# Reading a nanobody interface, swap by swap

The starting design is a 115-residue nanobody modelled against a DUF2185 domain-containing protein from Ruminococcus.

Target sequence: MKNTFPFADSPDVAVFTCCHITDEGEPVLYVSHDDDGYWQFLCGGHHSNEDARLVSLQYIYKLDNTVGETAELGDGQSAERSAVGEKWVVL

Starting design: QLQLVESGGGLVQAGGSMRLSCAASRNIVNYVMGWHRQAPGKQRELVAKIERHLTDYADSVKGRFTISRDNTKNTVYLQMNSLKVEDTAVYYCAAKKLFRPLTYWGQGTQVTVSS

Folding the sequences together gives this model.
Amino acid sequence: MKNTFPFADSPDVAVFTCCHITDEGEPVLYVSHDDDGYWQFLCGGHHSNEDARLVSLQYIYKLDNTVGETAELGDGQSAERSAVGEKWVVL
Amino acid sequence: QLQLVESGGGLVQAGGSMRLSCAASRNIVNYVMGWHRQAPGKQRELVAKIERHLTDYADSVKGRFTISRDNTKNTVYLQMNSLKVEDTAVYYCAAKKLFRPLTYWGQGTQVTVSS
């Protein structure tokens, strides 16, 4: 049986996202694996602290499985795409 | 621990141009980078910031200043054109991860615009 969860992190770990995704239905267009170990899954716009939402990694993956294509990002790496279904470009 | 070192400041005539550089000690791709300035007797103010490719500027510098970044060199730039005497200040480079409270600061570089 193969592991279908692409991230090395537990599905239960807390990750950052934004209210634009959770509340307004914006797509995930930016993914960051920060050098402090946190993941961020964000829309393509500007963000302020008030936009922050904390969810499980599993929540994000169920919302959009294509974020799994970014699972190999190492500490301090990030990637963006122009739309869901487009290639991730590592920044 | 992120370290930031500004360079490029100095004395310039009004109407002139100057480019500031901020070298970071590590990869800055996941940081919001910014330039702030503080004139004598005034509070430090945001001049420009860059969040990925998205930029934002103080009204007083729009059209004259441009922030940019080169992630391969871990460096952020501030191109300052059409300088005015009121642009005289110490300019600080700043770095911050989204949704975190800590801001890393450089030690500053003096920009003096003479009439």
């Amino acid at each position: 049986m193969k592991n279908t969860f692409p991230f090395a992190d537990s599905p239960d770990v807390a990750v950052f996202t934004c209210c634009h995704i959770t509340d307004e239905g914006e797509p995930v267009l930016y993914v960051s694996h920060d050098d402090d170990g946190y993941w961020q899954f964000l829309c393509g716009g500007h963000h302020s602290n008030e936009d922050a939402r904390l969810v499980s990694l599993q929540y994000i993956y169920k919302l959009d499985n294509t974020v799994g294509e970014t699972a190999e990002l190492g500490d301090g790496q990030s990637a963006e795409r122009s739309a869901v279904g487009e290639k991730w470009v590592v920044l | 621990q992120l370290q930031l070192v500004e360079s490029g400041g100095g004395l310039v005539q009004a109407g002139g141009s100057m480019r500031l550089s901020c070298a970071a000690s590590r990869n800055i791709v996941n940081y919001v980078m910014g330039w702030h300035r503080q004139a004598p007797g005034k509070q430090r103010e945001l001049v420009a910031k860059i969040e990925r490719h998205l930029t934002d500027y103080a009204d007083s510098v729009k059209g004259r200043f441009t922030i940019s970044r080169d992630n391969t060199k871990n460096t952020v730039y501030l191109q300052m054109n059409s300088l005015k005497v009121e642009d005289t200040a110490v300019y600080y480079c700043a770095a911050k991860k989204l949704f975190r409270p800590l801001t890393y600061w450089g030690q500053g570089t003096q920009v003096t615009v003479s009439s």

Residues are numbered sequentially along each chain, not by an antibody scheme. Every structure and outcome here is a computed prediction, with no experiment behind it.

All three binding loops meet the target. In CDR1, Arg26, Asn30 and Tyr31 gather around the target's acidic stretch of Asp34, Asp35 and Asp36. CDR2 lies along the target loop running from Gly44 to His47. CDR3 points Lys97 and Arg100 at the aspartates and rests Phe99 on a hydrophobic patch around target Phe16 and Leu42.

## Phe99Val

The binder's Phe99, in CDR3, lies against target Phe16, Leu42, His47, Ser48 and Ala52. Set against the starting design, the Phe99Val candidate is predicted to bind less well.

Valine keeps Leu42, His47 and Ala52 but misses the others. In this setting, the smaller side chain probably covers too little of the patch. Phe99 stays.

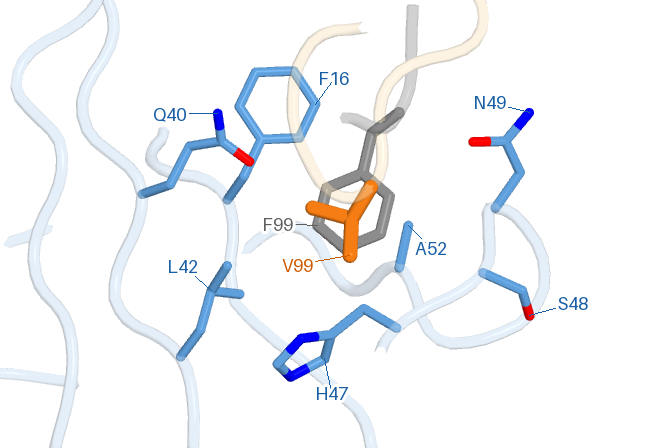
Phe99Val, with the old side chain gray, the new one orange and target residues blue, including Phe16, Leu42 and His47. Throughout, dashed lines are the polar contacts of just the one model drawn; the description keeps to bonds found in a majority of the models.

## Asn30His

In CDR1, Asn30 hydrogen-bonds to target Ser32 and Asp34 and touches Gly76. If you make Asn30His, predicted binding goes down.

Histidine reaches target Tyr30 and Glu80 instead, the pose shifts, and binder Glu51 loses its hydrogen bonds to target His47. The ring may fit only by disturbing another loop, so the swap is dropped.

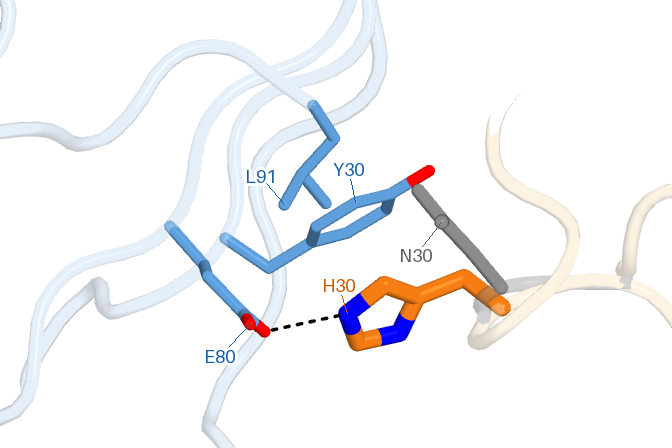
Asn30His near target Tyr30, Glu80 and Leu91, with the old binder laid onto the new pose.

## Leu54Val

Leu54 in CDR2 rests on target Gly45 and His46. Here's what Leu54Val does: it lowers predicted affinity.

Valine touches only His46 and seems too short to span this part of the loop. Leucine is kept.

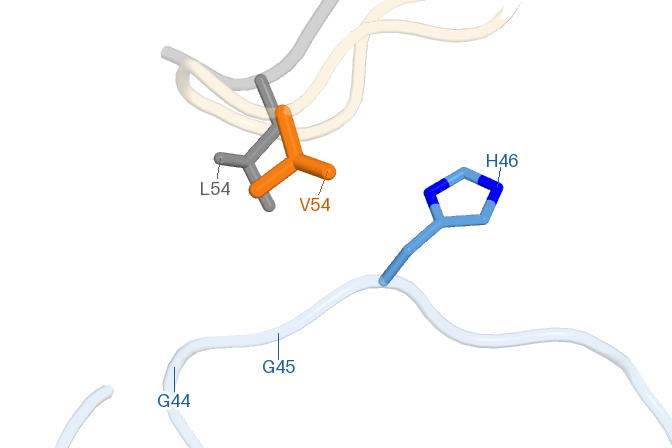
Leu54Val beside target Gly44, Gly45 and His46.

## Lys96Leu

Lys96 in CDR3 only grazes target Asn49. The Lys96Leu candidate should bind about as well as the running best.

Leucine makes no lasting contact, which suggests that little rests on this position here. The starting design remains the running best.

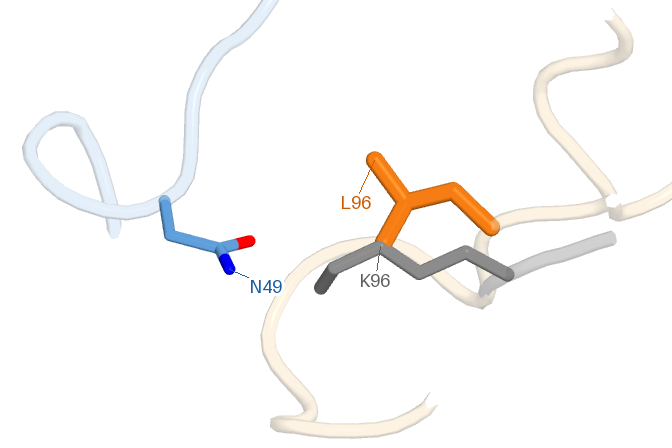
Lys96Leu and target Asn49.

## Lys97Arg

Lys97 in CDR3 forms salt bridges with target Asp35 and Asp36. Compared with the running best, Lys97Arg has superior computed binding.

Arginine keeps both bridges and also lies against Asp36, although binder Asn30 and Arg100 lose hydrogen bonds. Its broad, flat guanidinium group may suit the clustered carboxylates better than lysine's amine. This candidate becomes the running best.

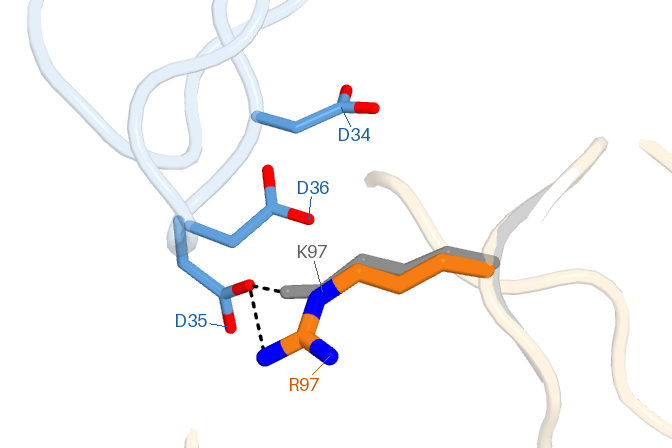
Lys97Arg with target Asp34, Asp35 and Asp36.

## Tyr31Gly

Tyr31 in CDR1 leans on target Asp35 and hydrogen-bonds to it. Make Tyr31Gly, and modelled binding falls sharply.

The candidate cannot be placed reliably on the target, so there are no new contacts to read. Glycine removes both ring and hydroxyl, and may also loosen the loop.

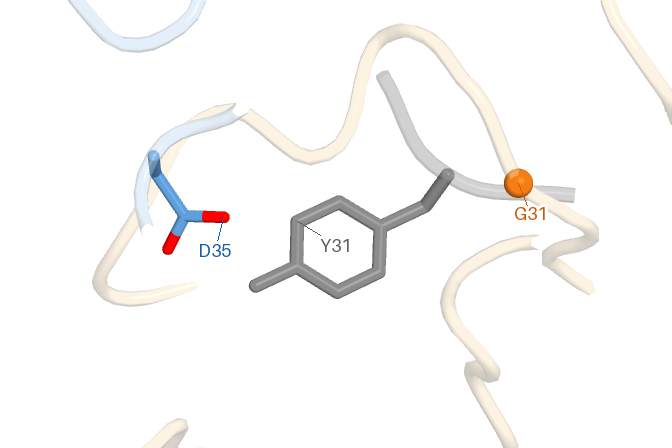
Tyr31Gly and target Asp35.

## Glu51Thr

Glu51 in CDR2 hydrogen-bonds to target His46 and His47, including the His47 backbone. The effect of Glu51Thr is a large drop in predicted affinity.

No dependable pose emerges. Threonine, shorter and uncharged, presumably cannot reproduce the carboxylate's hydrogen bonds.

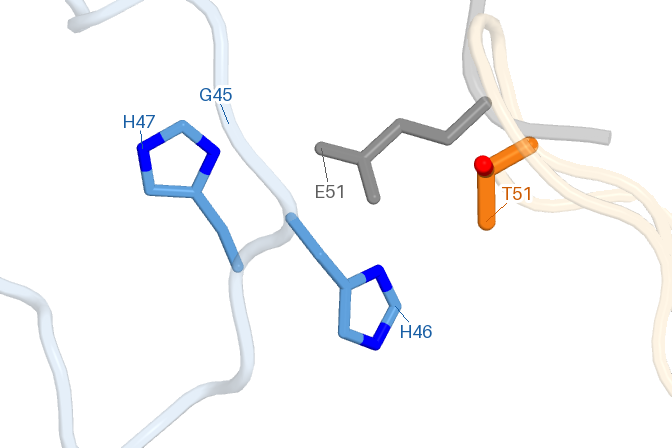
Glu51Thr with target Gly45, His46 and His47.

## Glu51Leu

This swap replaces the same histidine-binding glutamate with a nonpolar residue closer to it in size. The Glu51Leu candidate should bind far less tightly than the running best.

Leucine finds no stable partner, the binder shifts, and its Arg52 loses hydrogen bonds to the backbone of target Gly44 and Gly45. Bulk alone apparently cannot replace the carboxylate, and Glu51 stays.

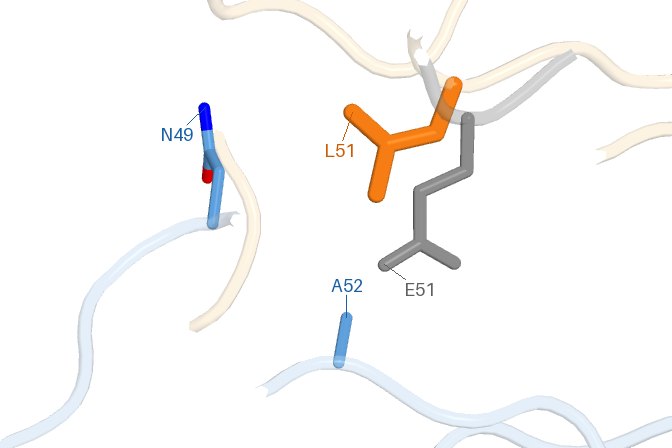
Glu51Leu with target Asn49 and Ala52, the old binder overlaid on the new pose.

## Leu54Val + Lys96Ala + Arg97Lys

In the running best, Leu54 covers target Gly45 and His46, Lys96 hydrogen-bonds to target Asn49, and Arg97 bridges target Asp35 and Asp36. Against that design, this triple swap is predicted to be far inferior.

Val54 retains only His46, Ala96 loses its contact, and Lys97 bridges only Asp35. Earlier candidates favored leucine at 54 and arginine at 97, so the losses may add up, but alanine's share is unknown. None of these swaps is kept.

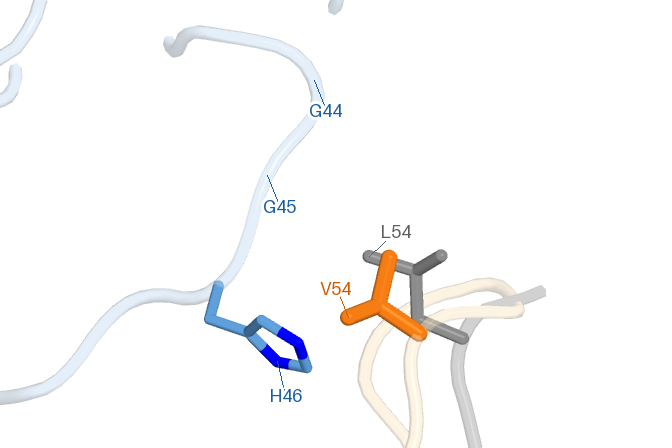
Leu54Val, from the triple swap, with target Gly44, Gly45 and His46.

## Arg100Leu

Arg100 in CDR3 lies on target Phe16 while pairing with Asp34 and Asp36. If you make Arg100Leu, expected binding drops steeply.

Leucine merely brushes target Asn49, and binder Tyr31 lets go of target Asp35. Losing a positive charge beside the acidic stretch is a likely cause. Arginine stays.

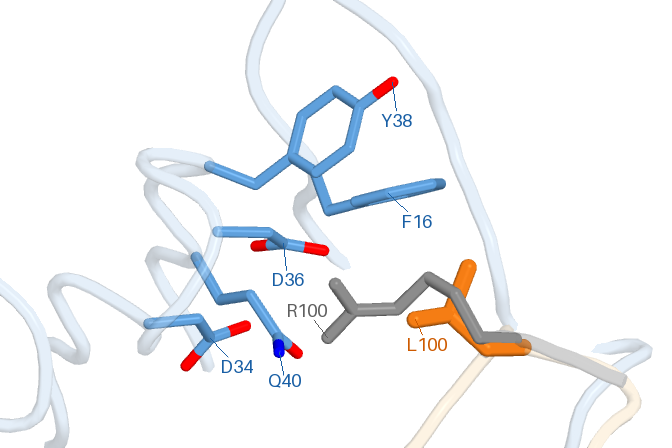
Arg100Leu among target Phe16, Asp34, Asp36, Tyr38 and Gln40.

## Leu98Asn

Leu98 in CDR3 sits against target His47. Here's what Leu98Asn does: it raises predicted affinity.

Asparagine hydrogen-bonds to target Gln40, and binder Arg52 gains a salt bridge with target Glu80. An amide can both donate and accept hydrogen bonds, so it probably exploits a polar partner that leucine cannot. The swap joins Lys97Arg in the running best.

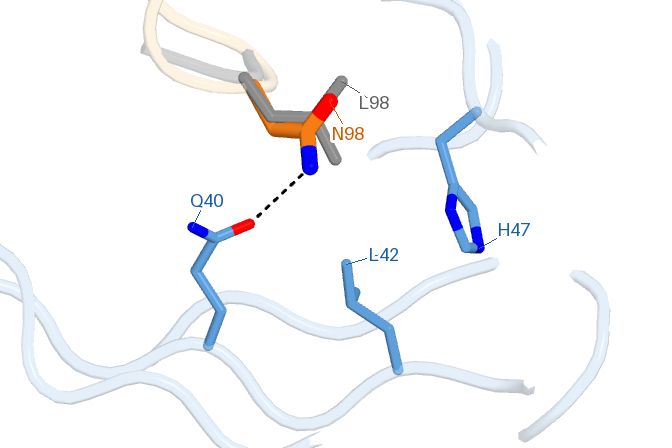
Leu98Asn with target Gln40, Leu42 and His47.

## Tyr31His + His53Ala + Thr55Ser

The binder's Tyr31 holds target Asp35, while His53 and Thr55 in CDR2 only skim target Glu80 and His46, respectively. This candidate should bind much less tightly than the running best.

His31 and Ala53 make no persistent contact, and Ser55 still skims His46. The lost tyrosine is the natural suspect, though the three swaps are not separated. All are discarded.

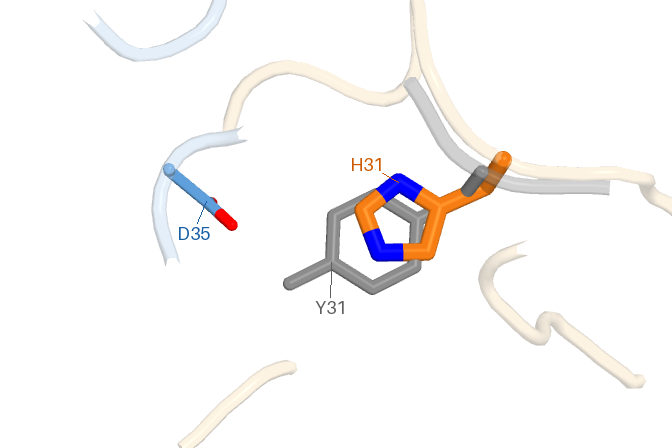
Tyr31His, from the triple swap, and target Asp35.

## Phe99Asn

The binder's Phe99 now touches target Phe16, Leu42, His47, Ser48, Asp51 and Ala52. Set against the running best, Phe99Asn has far poorer computed binding.

Its placement on the target is uncertain. A small polar amide is probably a poor match for this largely hydrophobic patch, and the running best stands.

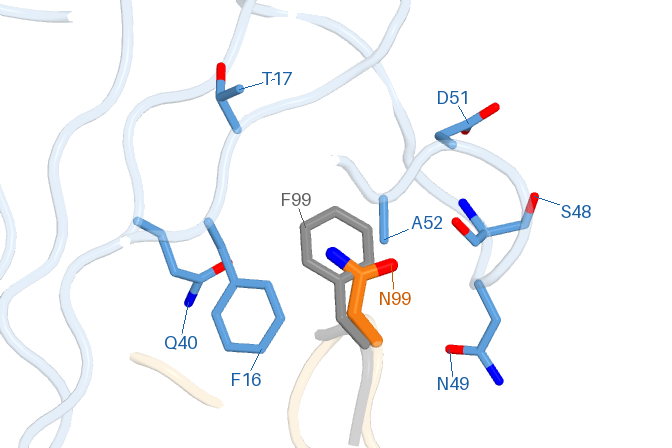
Phe99Asn laid onto the earlier design's pose, near target Phe16, Gln40, Ser48 and Ala52.

## Arg100Lys

This swap preserves the charge of binder Arg100, which contacts target Phe16, Asp34 and Asp36. Make Arg100Lys, and predicted binding goes down.

Lysine keeps both salt bridges but loses Phe16, and binder Tyr31 loses its hydrogen bond to target Asp35. The setback is milder than with leucine, suggesting that both charge and shape matter. Arg100 is retained.

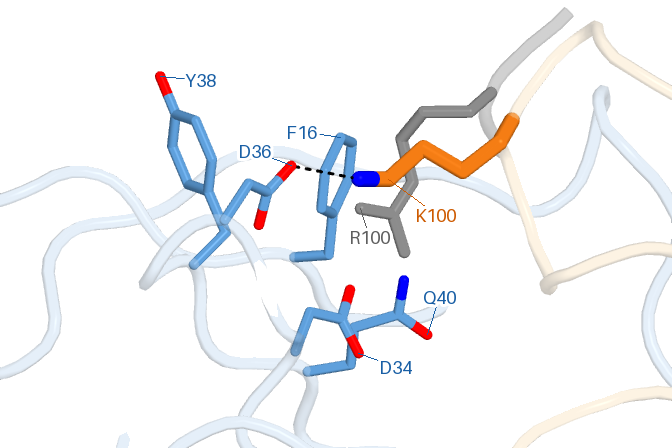
Arg100Lys among target Phe16, Asp34, Asp36, Tyr38 and Gln40.

## Val29Thr + Phe99Val + Thr103Ile

Val29 in CDR1 touches target Ser78 and Leu91. In CDR3, Phe99 covers the hydrophobic patch, and Thr103 has no regular target contact. Together, these swaps raise predicted affinity, and all three enter the running best.

Thr29 keeps Leu91, and Ile103 stays clear of the target. Val99 touches target Phe16, Leu42, His47 and Ala52, and its backbone hydrogen-bonds to Gln40. Binder Asn30 trades its aspartate contacts for hydrogen bonds to target Ser32 and the backbone of Gly76 and Gln77.

Phe99Val alone fares worse in the starting design, so context seems to matter. The neighbouring Asn98 or the accompanying swaps could explain the difference, and no single swap can take the credit.

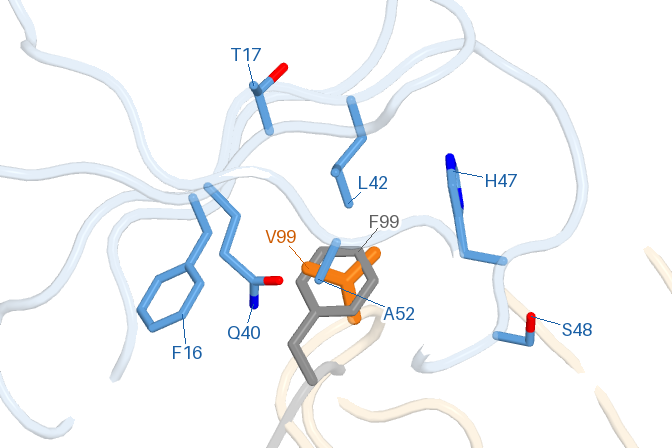
Phe99Val, from the triple swap, with target Phe16, Gln40, Leu42, His47 and Ala52.

## Tyr31Val

The binder's Tyr31 still hydrogen-bonds to target Asp35. The Tyr31Val candidate should bind less tightly than the running best.

Valine makes no lasting contact, and binder Asn30 loses hydrogen bonds to target Gly76, Gln77 and Ser78. Tyrosine's reach and hydroxyl appear to matter, and it is kept.

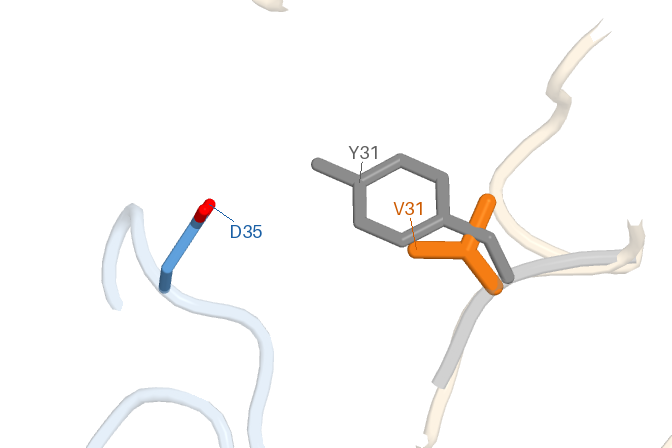
Tyr31Val and target Asp35.

## What this target wants

The overall best design carries Val29Thr + Lys97Arg + Leu98Asn + Phe99Val + Thr103Ile. It is predicted to bind far better than the starting design, with a confidently modelled interface.

Final design: QLQLVESGGGLVQAGGSMRLSCAASRNITNYVMGWHRQAPGKQRELVAKIERHLTDYADSVKGRFTISRDNTKNTVYLQMNSLKVEDTAVYYCAAKRNVRPLIYWGQGTQVTVSS

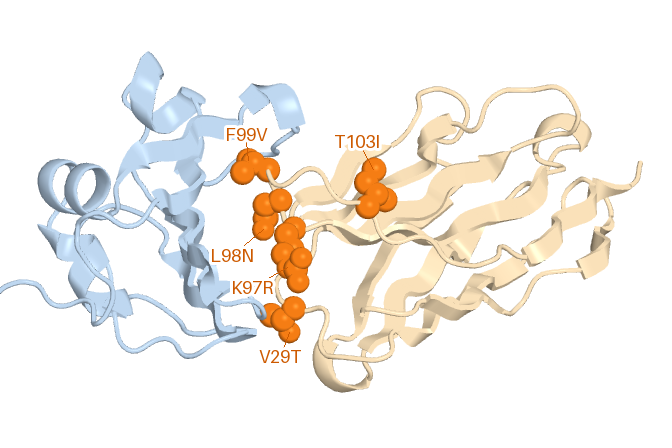
The final complex, with the target pale blue, the binder pale orange and side chains that differ from the start as orange spheres.

At the target's acidic stretch, the predictions favor arginine at binder positions 97 and 100 and tyrosine at 31. Along the target's histidine loop, they favor glutamate at binder position 51 and leucine at 54. Asparagine supplies well-placed hydrogen bonds at binder positions 30 and 98. Position 99 wants a hydrophobic side chain, either phenylalanine or, in the right company, valine, while position 96 tolerates leucine.

The predictions argue against shortening the binder's Tyr31 or Leu54, removing the charge at 51 or 100, and placing histidine at 30 or asparagine at 99. Even lysine for arginine costs modelled binding, so matching this target's charge is only part of fitting it.